Tuning a minibinder against thymidylate kinase

The starting design is an 80-residue helical minibinder that lays its second and fourth helices across a largely hydrophobic patch on thymidylate kinase from Bacteria candidate phyla. The structures and effects described here are computed predictions, plausible but not verified by experiment.

Target sequence: MKARGVKISLEGIDGSGKTTQLKLIEPELLRLGYRVYLAPDNSDASGKGIDGSILRILRKGRDRFFRLGYPTTESLLLAARASFLDERDTVPKLERGFVVICDRDIDTFVAYGLVSMVAKYPERDEKDLFQWLLSLVSVGRTQPDLTILFKPDLDTFLNRATVARGRGKRDRFSSKDKIFIRSVCRYYDWLAAVNTSRIRVLDVGGKSIQEVSQDVSALVVPFIRRYNVPTSE

Starting binder sequence: SFFERLRRRARSSGASDLMQETIRSAERFFDDYGLDDDDDSSSPRARRSGLSPEERRELRRALERLLERLLEFFEDLRRR

In silico complex, binder last:
């Protein structure tokens, strides 16, 4: 009998509630007896080895919403980092029967990466750029078994959202920032449309944190049980 | 060299223009960051990276593996 875990990713734009829901589902799964591993996010460049090195290189020259330099190399660096973390952490955890949860994974890579690639290659077909990005996430890494795509009420989000940038003068999204975010959401919609078995869209507009938590549990817990993920007891 | 072999393999398999650009961009990155400078940790390119010799070797190998897997992926797709 093989005791293999599952990989679950949470996807969506900033402010969609992903991180809050991650903090709620992890202890619930632990109470149910599952072992849980939270994959590291892209915000911590202090790590040793190529994990941290790649993030430090990218931070020296990146724009927060746009990557206008060498987008193919930037995509390769991020894909290499993801493959490294998959081999080091994700695969061994899955083999030991863990529920691995990612706050952003392949769908973030493709959706945000495509905005950058379109900006660099405006003369190329978006579908060709999309397929190239899909190839990068298809090699050397474990695919999520289940993805929850959090969709807020986008108009409400964009009208009230602010961006804190330290000494920056732009506390609110500019028109360019809003166009960027709408493009990311459109690309998430593309991903959802072609991945209906893996990606479950969760509309979170107008819902309380508790209501969303119940919806997440209703998707995640039956999935884990169907895959016979082992418990610690 | 690794990039010479990779370029030849990409041409012989009919790799897309975007895949060939990917290879060229990666080669430029290796050069700009001194990833091929195993014996010269004092080079200006190696110092610009901010990486130790061990970190550079690890990064080089990770990128080389990824590029090889990516090319294999495209070769397999064309066989279908």
């Amino acid at each position: 009998m093989k005791a293999r875990g599952v990989k679950i990713s949470l996807e969506g734009i900033d402010g969609s509630g992903k991180t809050t829901q991650l903090k709620l589902i992890e202890p619930e799964l632990l109470r149910l007896g599952y072992r849980v591993y939270l994959a590291p996010d892209n915000s911590d460049a202090s790590g040793k080895g190529i994990d941290g090195s790649i993030l430090r290189i990218l931070r020296k020259g990146r724009d927060r919403f746009f990557r206008l330099g060498y987008p193919t190399t930037e995509s390769l660096l991020l894909a290499a980092r993801a493959s490294f973390l998959d081999e080091r952490d994700t695969v061994p955890k899955l083999e030991r029967g863990f529920v691995v949860i990612c706050d952003r994974d392949i769908d973030t890579f493709v959706a945000y990466g495509l905005v950058s690639m379109v900006a660099k290659y405006p003369e190329r077909d978006e579908k060709d750029l999309f397929q190239w990005l899909l190839s990068l996430v298809s090699v050397g890494r474990t695919q999520p078994d289940l993805t929850i795509l959090f969709k807020p009420d986008l108009d409400t989000f964009l009208n009230r959202a602010t961006v804190a940038r330290g000494r920056g003068k732009r506390d609110r999204f500019s028109s360019k920032d809003k166009i960027f975010i709408r493009s990311v959401c459109r690309y998430y919609d593309w991903l959802a449309a072609v991945n209906t078995s893996r990606i479950r869209v969760l509309d979170v507009g107008g819902k309380s944190i508790q209501e969303v938590s119940q919806d997440v549990s209703a998707l995640v817990v039956p999935f884990i049980r169907r895959y016979n993920v082992p418990t610690s007891e | 060299s690794f990039f010479e072999r990779l370029r030849r393999r990409a041409r012989s398999s009919g790799a897309s223009d975007l895949m060939q650009e990917t290879i060229r961009s990666a080669e430029r990155f290796f050069d700009d960051y001194g990833l091929d400078d195993d014996d010269d940790s004092s080079s200006p390119r190696a110092r610009r990276s901010g990486l130790s010799p061990e970190e550079r070797r690890e990064l080089r190998r990770a990128l080389e593996r990824l590029l090889e897997r990516l090319l294999e992926f495209f070769e397999d797709l064309r066989r279908r």

On the binder's second helix, Leu18 and Thr22 meet the target's Trp132, while Phe29 rests against target Ile57, Thr73 and Leu77. The fourth helix supplies a stripe of leucines at positions 59, 63, 66, 67 and 70, which runs from the target's Ile54 across Leu76 to Leu136. Each round mutates the baseline, meaning the best design so far, and is judged against it. Mutations carry forward only when they improve on it.

Round 1 tries L18M/T22S. The binder's Leu18 lies against target Arg124, Leu129 and Trp132, while Thr22 touches Leu76 and Trp132 and hydrogen-bonds to the latter. Predicted binding is reduced. Methionine keeps the same neighbors, and serine keeps the hydrogen bond but stops packing against the tryptophan. Losing threonine's methyl group may contribute, though this round cannot separate the two mutations.

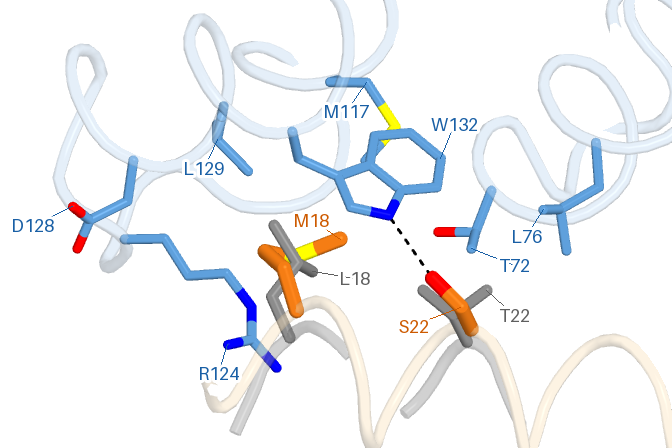
L18M/T22S near target Leu76, Arg124, Leu129 and Trp132, with old side chains in gray, new ones in orange and target residues in blue. In every panel, a dashed line is a polar contact in that particular model; the discussion ignores those that don't recur across predictions.

Round 2 makes F73L, toward the end of the fourth helix, where phenylalanine covers target Ser135, Ser138 and Val139. Predicted affinity decreases sharply. Leucine still meets Ser135 and Val139 but misses Ser138, and the binder's neighboring Phe74 loses its contact with Ser135. A branched side chain may fit this surface less well than a flat ring does.

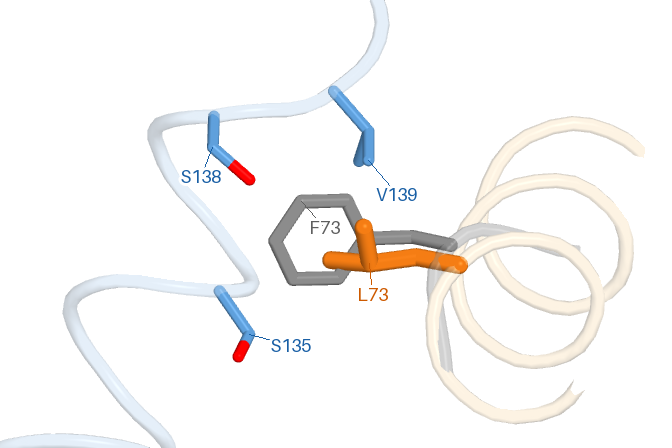
F73L beside target Ser135, Ser138 and Val139.

Round 3 brings D17A/R28Y to the second helix. Asp17 only grazes target Arg124, and Arg28 leans on target Tyr70. Predicted binding is essentially unchanged. Ala17 stays at the margin, while the new tyrosine reaches the target's Phe65 as well as Tyr70. Extra aromatic contact brings no net benefit in this pairing.

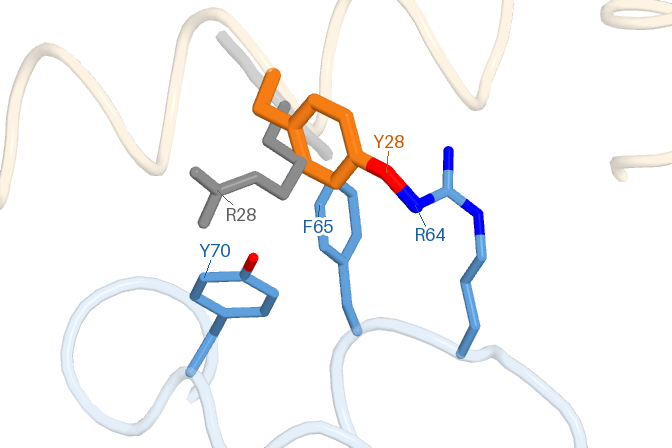
R28Y with target Arg64, Phe65 and Tyr70.

In round 4, F29N replaces the binder ring that sits among target Ile57, Thr73 and Leu77. The mutation is predicted to destabilize the complex severely. Asparagine hydrogen-bonds to Thr73 and touches Tyr70, but reaches neither Ile57 nor Leu77. A small polar amide probably cannot make up for the hydrophobic surface that the ring buried.

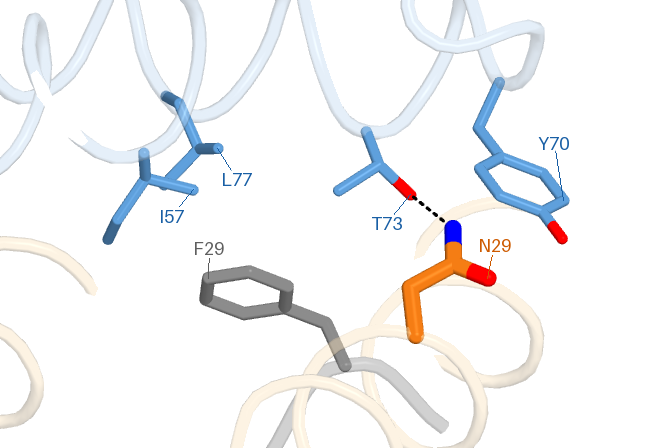
F29N among target Ile57, Tyr70, Thr73 and Leu77.

Round 5 tests E58Q on the fourth helix, where glutamate lies against target Ile50. Predicted affinity increases, and E58Q joins the baseline. Glutamine makes only glancing contact with Ile50, and farther away the binder's Asp32 picks up target Phe65. The contacts offer no clear explanation, although a neutral amide may be easier to place beside a hydrophobic residue than a charged carboxylate.

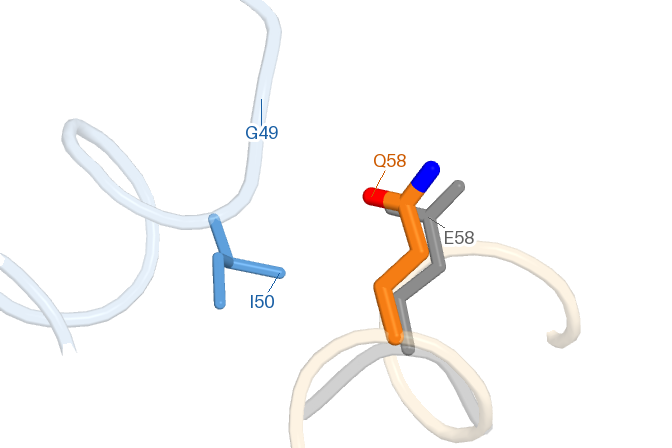
E58Q next to target Gly49 and Ile50.

Round 6 introduces A62L/F73H. The binder's Ala62 scarcely reaches target Ile50 and Ala80, while Phe73 still covers Ser135, Ser138 and Val139. The pair is predicted to stabilize the complex, so the baseline now carries E58Q/A62L/F73H. Leu62 extends to the target's Ile50 and Phe84. His73 keeps a ring against Ser135 and Val139 and adds hydrogen bonds to Ser135 and Ser138. Filling a hydrophobic gap and giving the serine hydroxyls a polar partner are both plausible gains, but neither mutation can be credited alone.

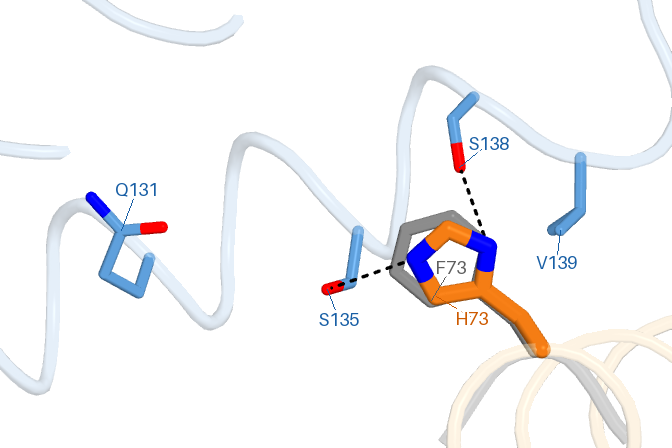
F73H with target Gln131, Ser135, Ser138 and Val139.

Round 7 applies D17E/D32R at opposite ends of the second helix. In the current baseline, Asp17 forms a salt bridge with target Arg124, and Asp32 touches and hydrogen-bonds to target Tyr70. Predicted affinity stays about level. Glu17 loses the salt bridge, while Arg32 leaves Tyr70 to pair with the target's Asp63 and lie against Phe65. The gains and losses may roughly cancel.

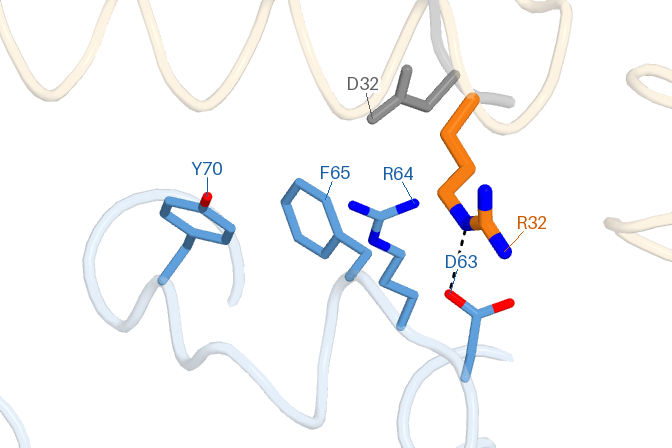
D32R near target Asp63, Arg64, Phe65 and Tyr70.

Round 8 changes adjacent binder residues with D17E/L18M. Asp17 pairs with target Arg124, and Leu18 nestles among Arg124, Leu129 and Trp132. There is no appreciable change in predicted binding. This time glutamate retains the salt bridge, and methionine takes over leucine's contacts. Each seems an adequate substitute here, with nothing extra to offer.

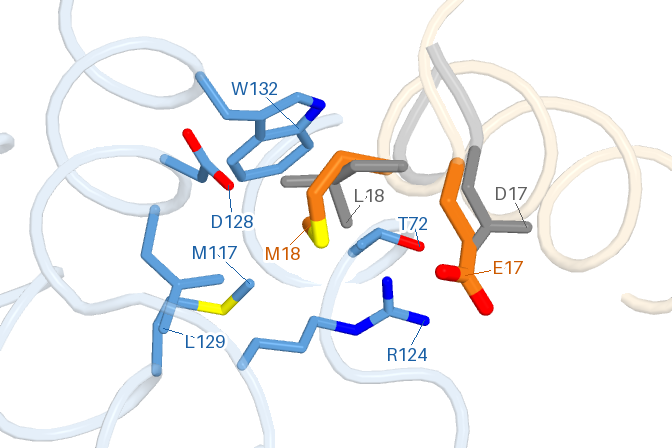
D17E/L18M beside target Arg124, Leu129 and Trp132.

Round 9 takes D17E alone, lengthening the acidic side chain that faces target Arg124. Predicted binding is unchanged. The salt bridge persists, suggesting that the flexible arginine can accommodate a partner one carbon longer.

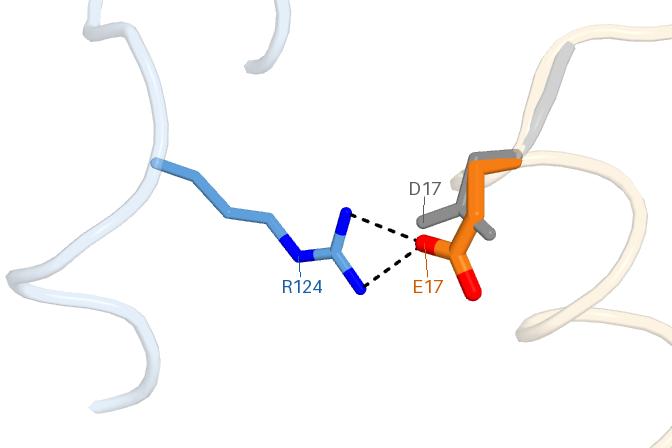
D17E opposite target Arg124.

In round 10, L18A shortens the binder side chain that contacts target Arg124, Leu129 and Trp132. Predicted affinity decreases. Alanine retains only a faint contact with Trp132, and the binder's Thr22 comes away from target Thr72. Since methionine is tolerated in round 8, position 18 appears to need hydrophobic bulk more than leucine's exact shape.

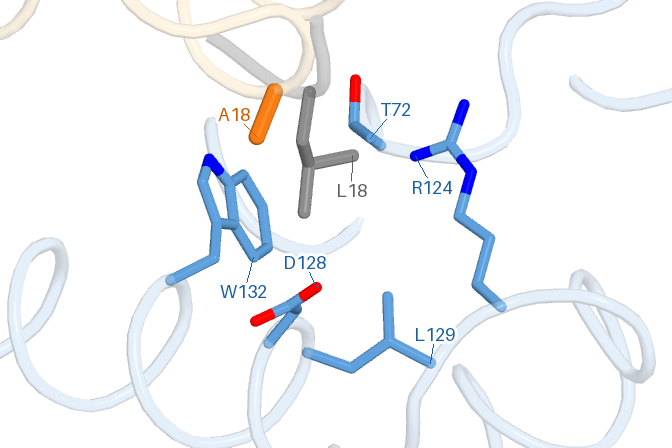
L18A with target Thr72, Arg124, Leu129 and Trp132.

Round 11 puts L59Q/L62Q into the fourth helix. Leu59 contacts target Ile50, Ile54 and Leu77, and Leu62 contacts Ile50 and Phe84. Predicted binding is greatly reduced, and the binder shifts on the target. Both glutamines still touch Ile50, and Gln59 hydrogen-bonds to target Ser53 and the backbone of Lys48, but these positions no longer reach Ile54, Leu77 or Phe84. Elsewhere, binder Thr22 and Glu55 lose their hydrogen bonds to the target. Whichever mutation matters more, the likely lesson echoes round 4: new hydrogen bonds are poor compensation for lost hydrophobic packing.

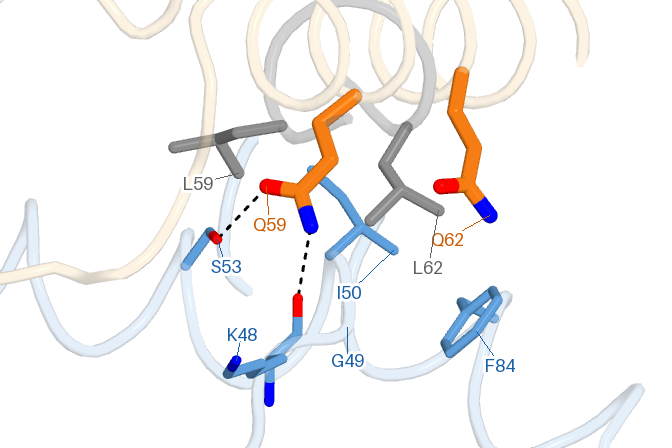
L59Q/L62Q near target Lys48, Ile50, Ser53 and Phe84, with the old binder overlaid on the new pose.

Round 12 makes D32R by itself, replacing the aspartate that hydrogen-bonds to target Tyr70. The predicted stability of the complex is much the same. Arginine again forms a salt bridge with target Asp63 and touches Phe65, but it also sits near the positive charge of target Arg64. That repulsion and the lost Tyr70 bond may offset the new attraction.

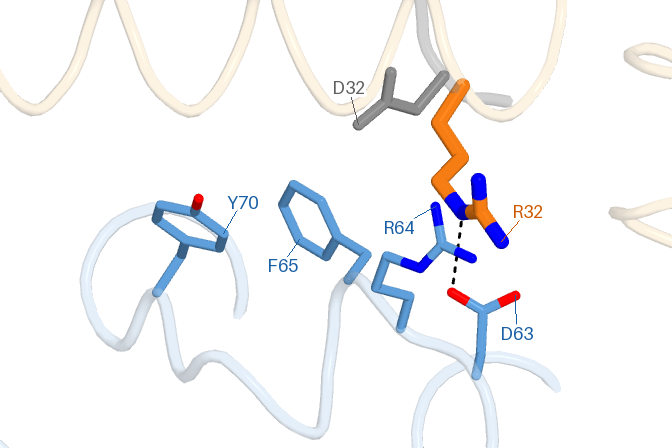
D32R among target Asp63, Arg64, Phe65 and Tyr70.

Round 13 isolates T22S. The binder's threonine now touches target Thr72, Leu76 and Trp132, with a hydrogen bond to the tryptophan. Predicted affinity holds steady. Serine stays against Thr72 and Trp132 while giving up Leu76 and the hydrogen bond, so those interactions seem dispensable here. The loss in round 1 may therefore reflect the combination with L18M, or the earlier baseline.

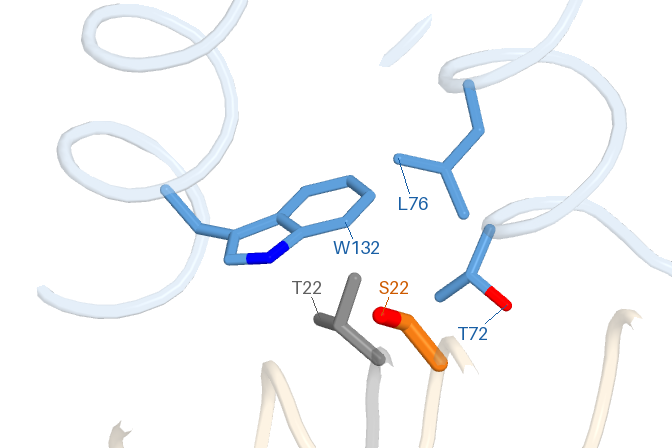
T22S beside target Thr72, Leu76 and Trp132.

Round 14 tries L18M/E68V. Binder Leu18 occupies its site by target Arg124, Leu129 and Trp132, whereas Glu68 has no consistent partner on the target. The pair leaves predicted binding unchanged. Methionine again preserves the contacts and Val68 stays out of the interface, so the target probably meets much the same surface.

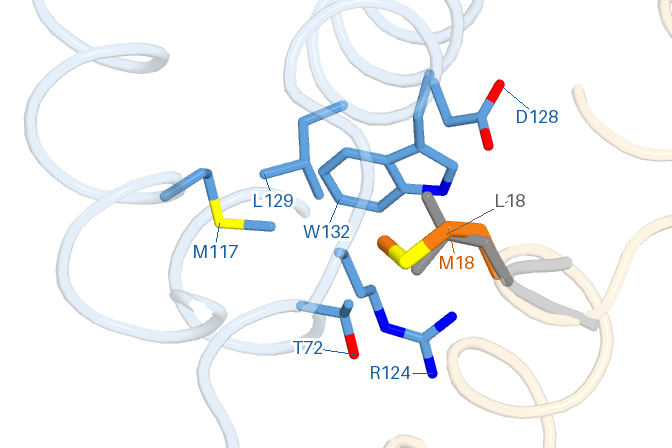
L18M surrounded by target Met117, Arg124, Leu129 and Trp132.

Round 15 introduces Q58M/L63M on the fourth helix. In this baseline Gln58 rests against target Ile50, and Leu63 against target Leu76 and Leu77. The mutations are predicted neither to stabilize nor to destabilize the complex. Each methionine keeps its predecessor's partners, consistent with a flexible, nonpolar chain adapting to the space available.

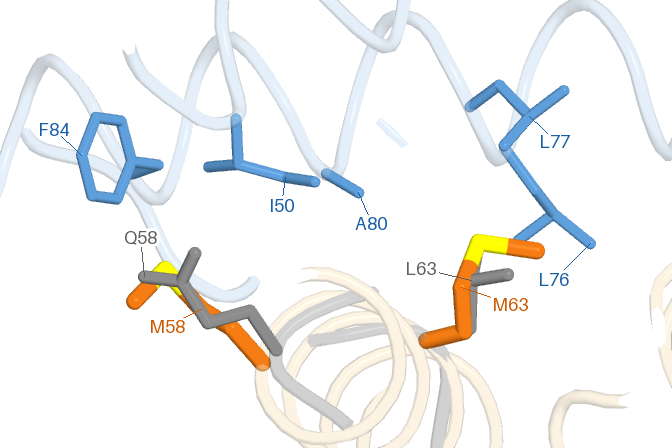
Q58M/L63M near target Ile50, Leu76 and Leu77.

In round 16, A26K changes a second-helix alanine that meets target Thr73 through a backbone hydrogen bond. This is predicted to destabilize the complex. The backbone bond survives and some contacts appear elsewhere, but binder Thr22 loses its hydrogen bond to target Trp132. Round 13 loses that bond without penalty, so a likelier cause is the difficulty of fitting a long, charged side chain close to a hydrophobic surface.

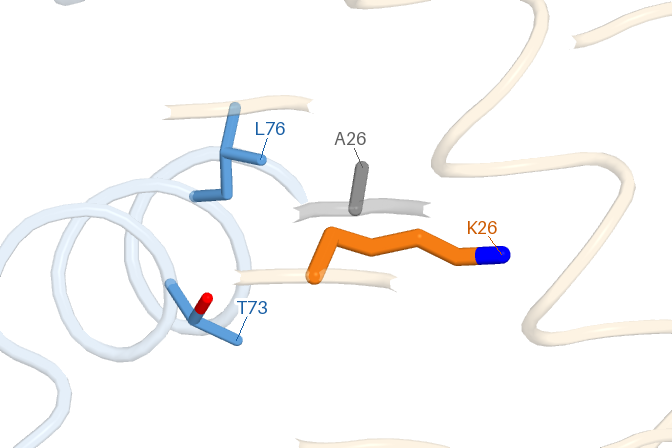
A26K next to target Thr73 and Leu76.

Round 17 makes D36G in a binder loop, where the aspartate has no lasting contact with the target. Predicted affinity is about the same. Glycine also stays clear of the target, which probably explains why the lost charge and added flexibility matter little.

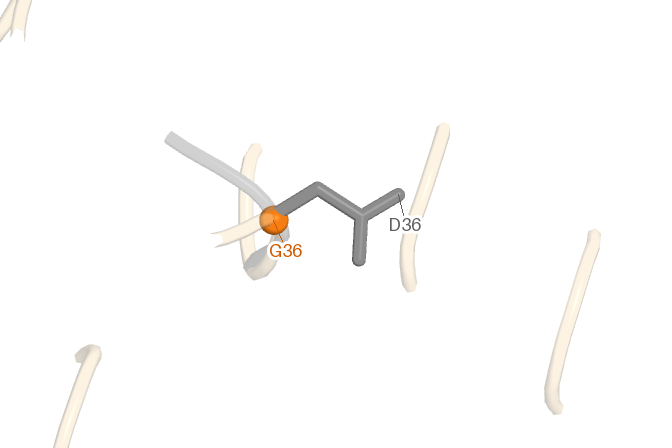
D36G on the binder, with no target residue near enough to be drawn.

The best design overall is the one from round 6, carrying E58Q/A62L/F73H. Its predicted binding is improved over the starting design, and its interface is modelled with confidence.

Final binder sequence: SFFERLRRRARSSGASDLMQETIRSAERFFDDYGLDDDDDSSSPRARRSGLSPEERRQLRRLLERLLERLLEHFEDLRRR

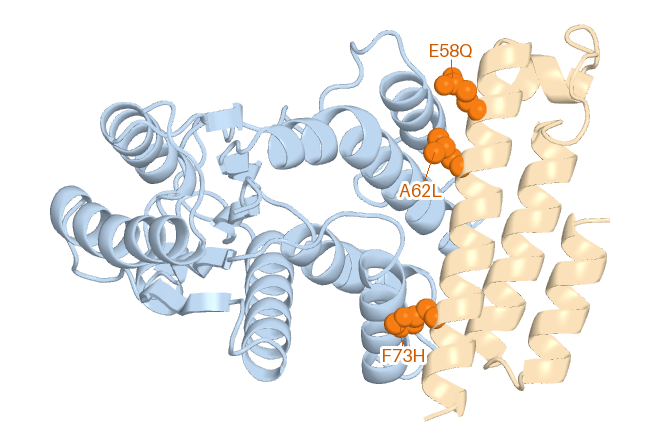
The whole final complex, with the target in pale blue, the binder in pale orange and the side chains that differ from the start as orange spheres.

For this target, the predictions favor a binder with substantial hydrophobic side chains on both contacting helices. On the second helix, that means leucine or a similarly bulky residue at position 18, against target Leu129 and Trp132, and phenylalanine at 29, reaching target Leu77. On the fourth, it means leucines at 59 and 62 covering target Ile50, Ile54 and Phe84, with the rest of the leucine stripe lying over Leu76 and Leu136. Flanking that stripe, the predictions favor an uncharged residue at binder position 58 and a ring at 73, where histidine, introduced together with Leu62, can hydrogen-bond to target Ser135 and Ser138.

Binder positions 17, 28, 32, 36 and 68 appear tolerant of the substitutions tried, and rearranging salt bridges at the rim brings no predicted gain. The changes to avoid are shrinking position 18 to alanine, placing lysine at 26, trading the ring at 73 for leucine and, especially, putting polar amides at 29 or at 59 and 62 together, even when they offer new hydrogen bonds.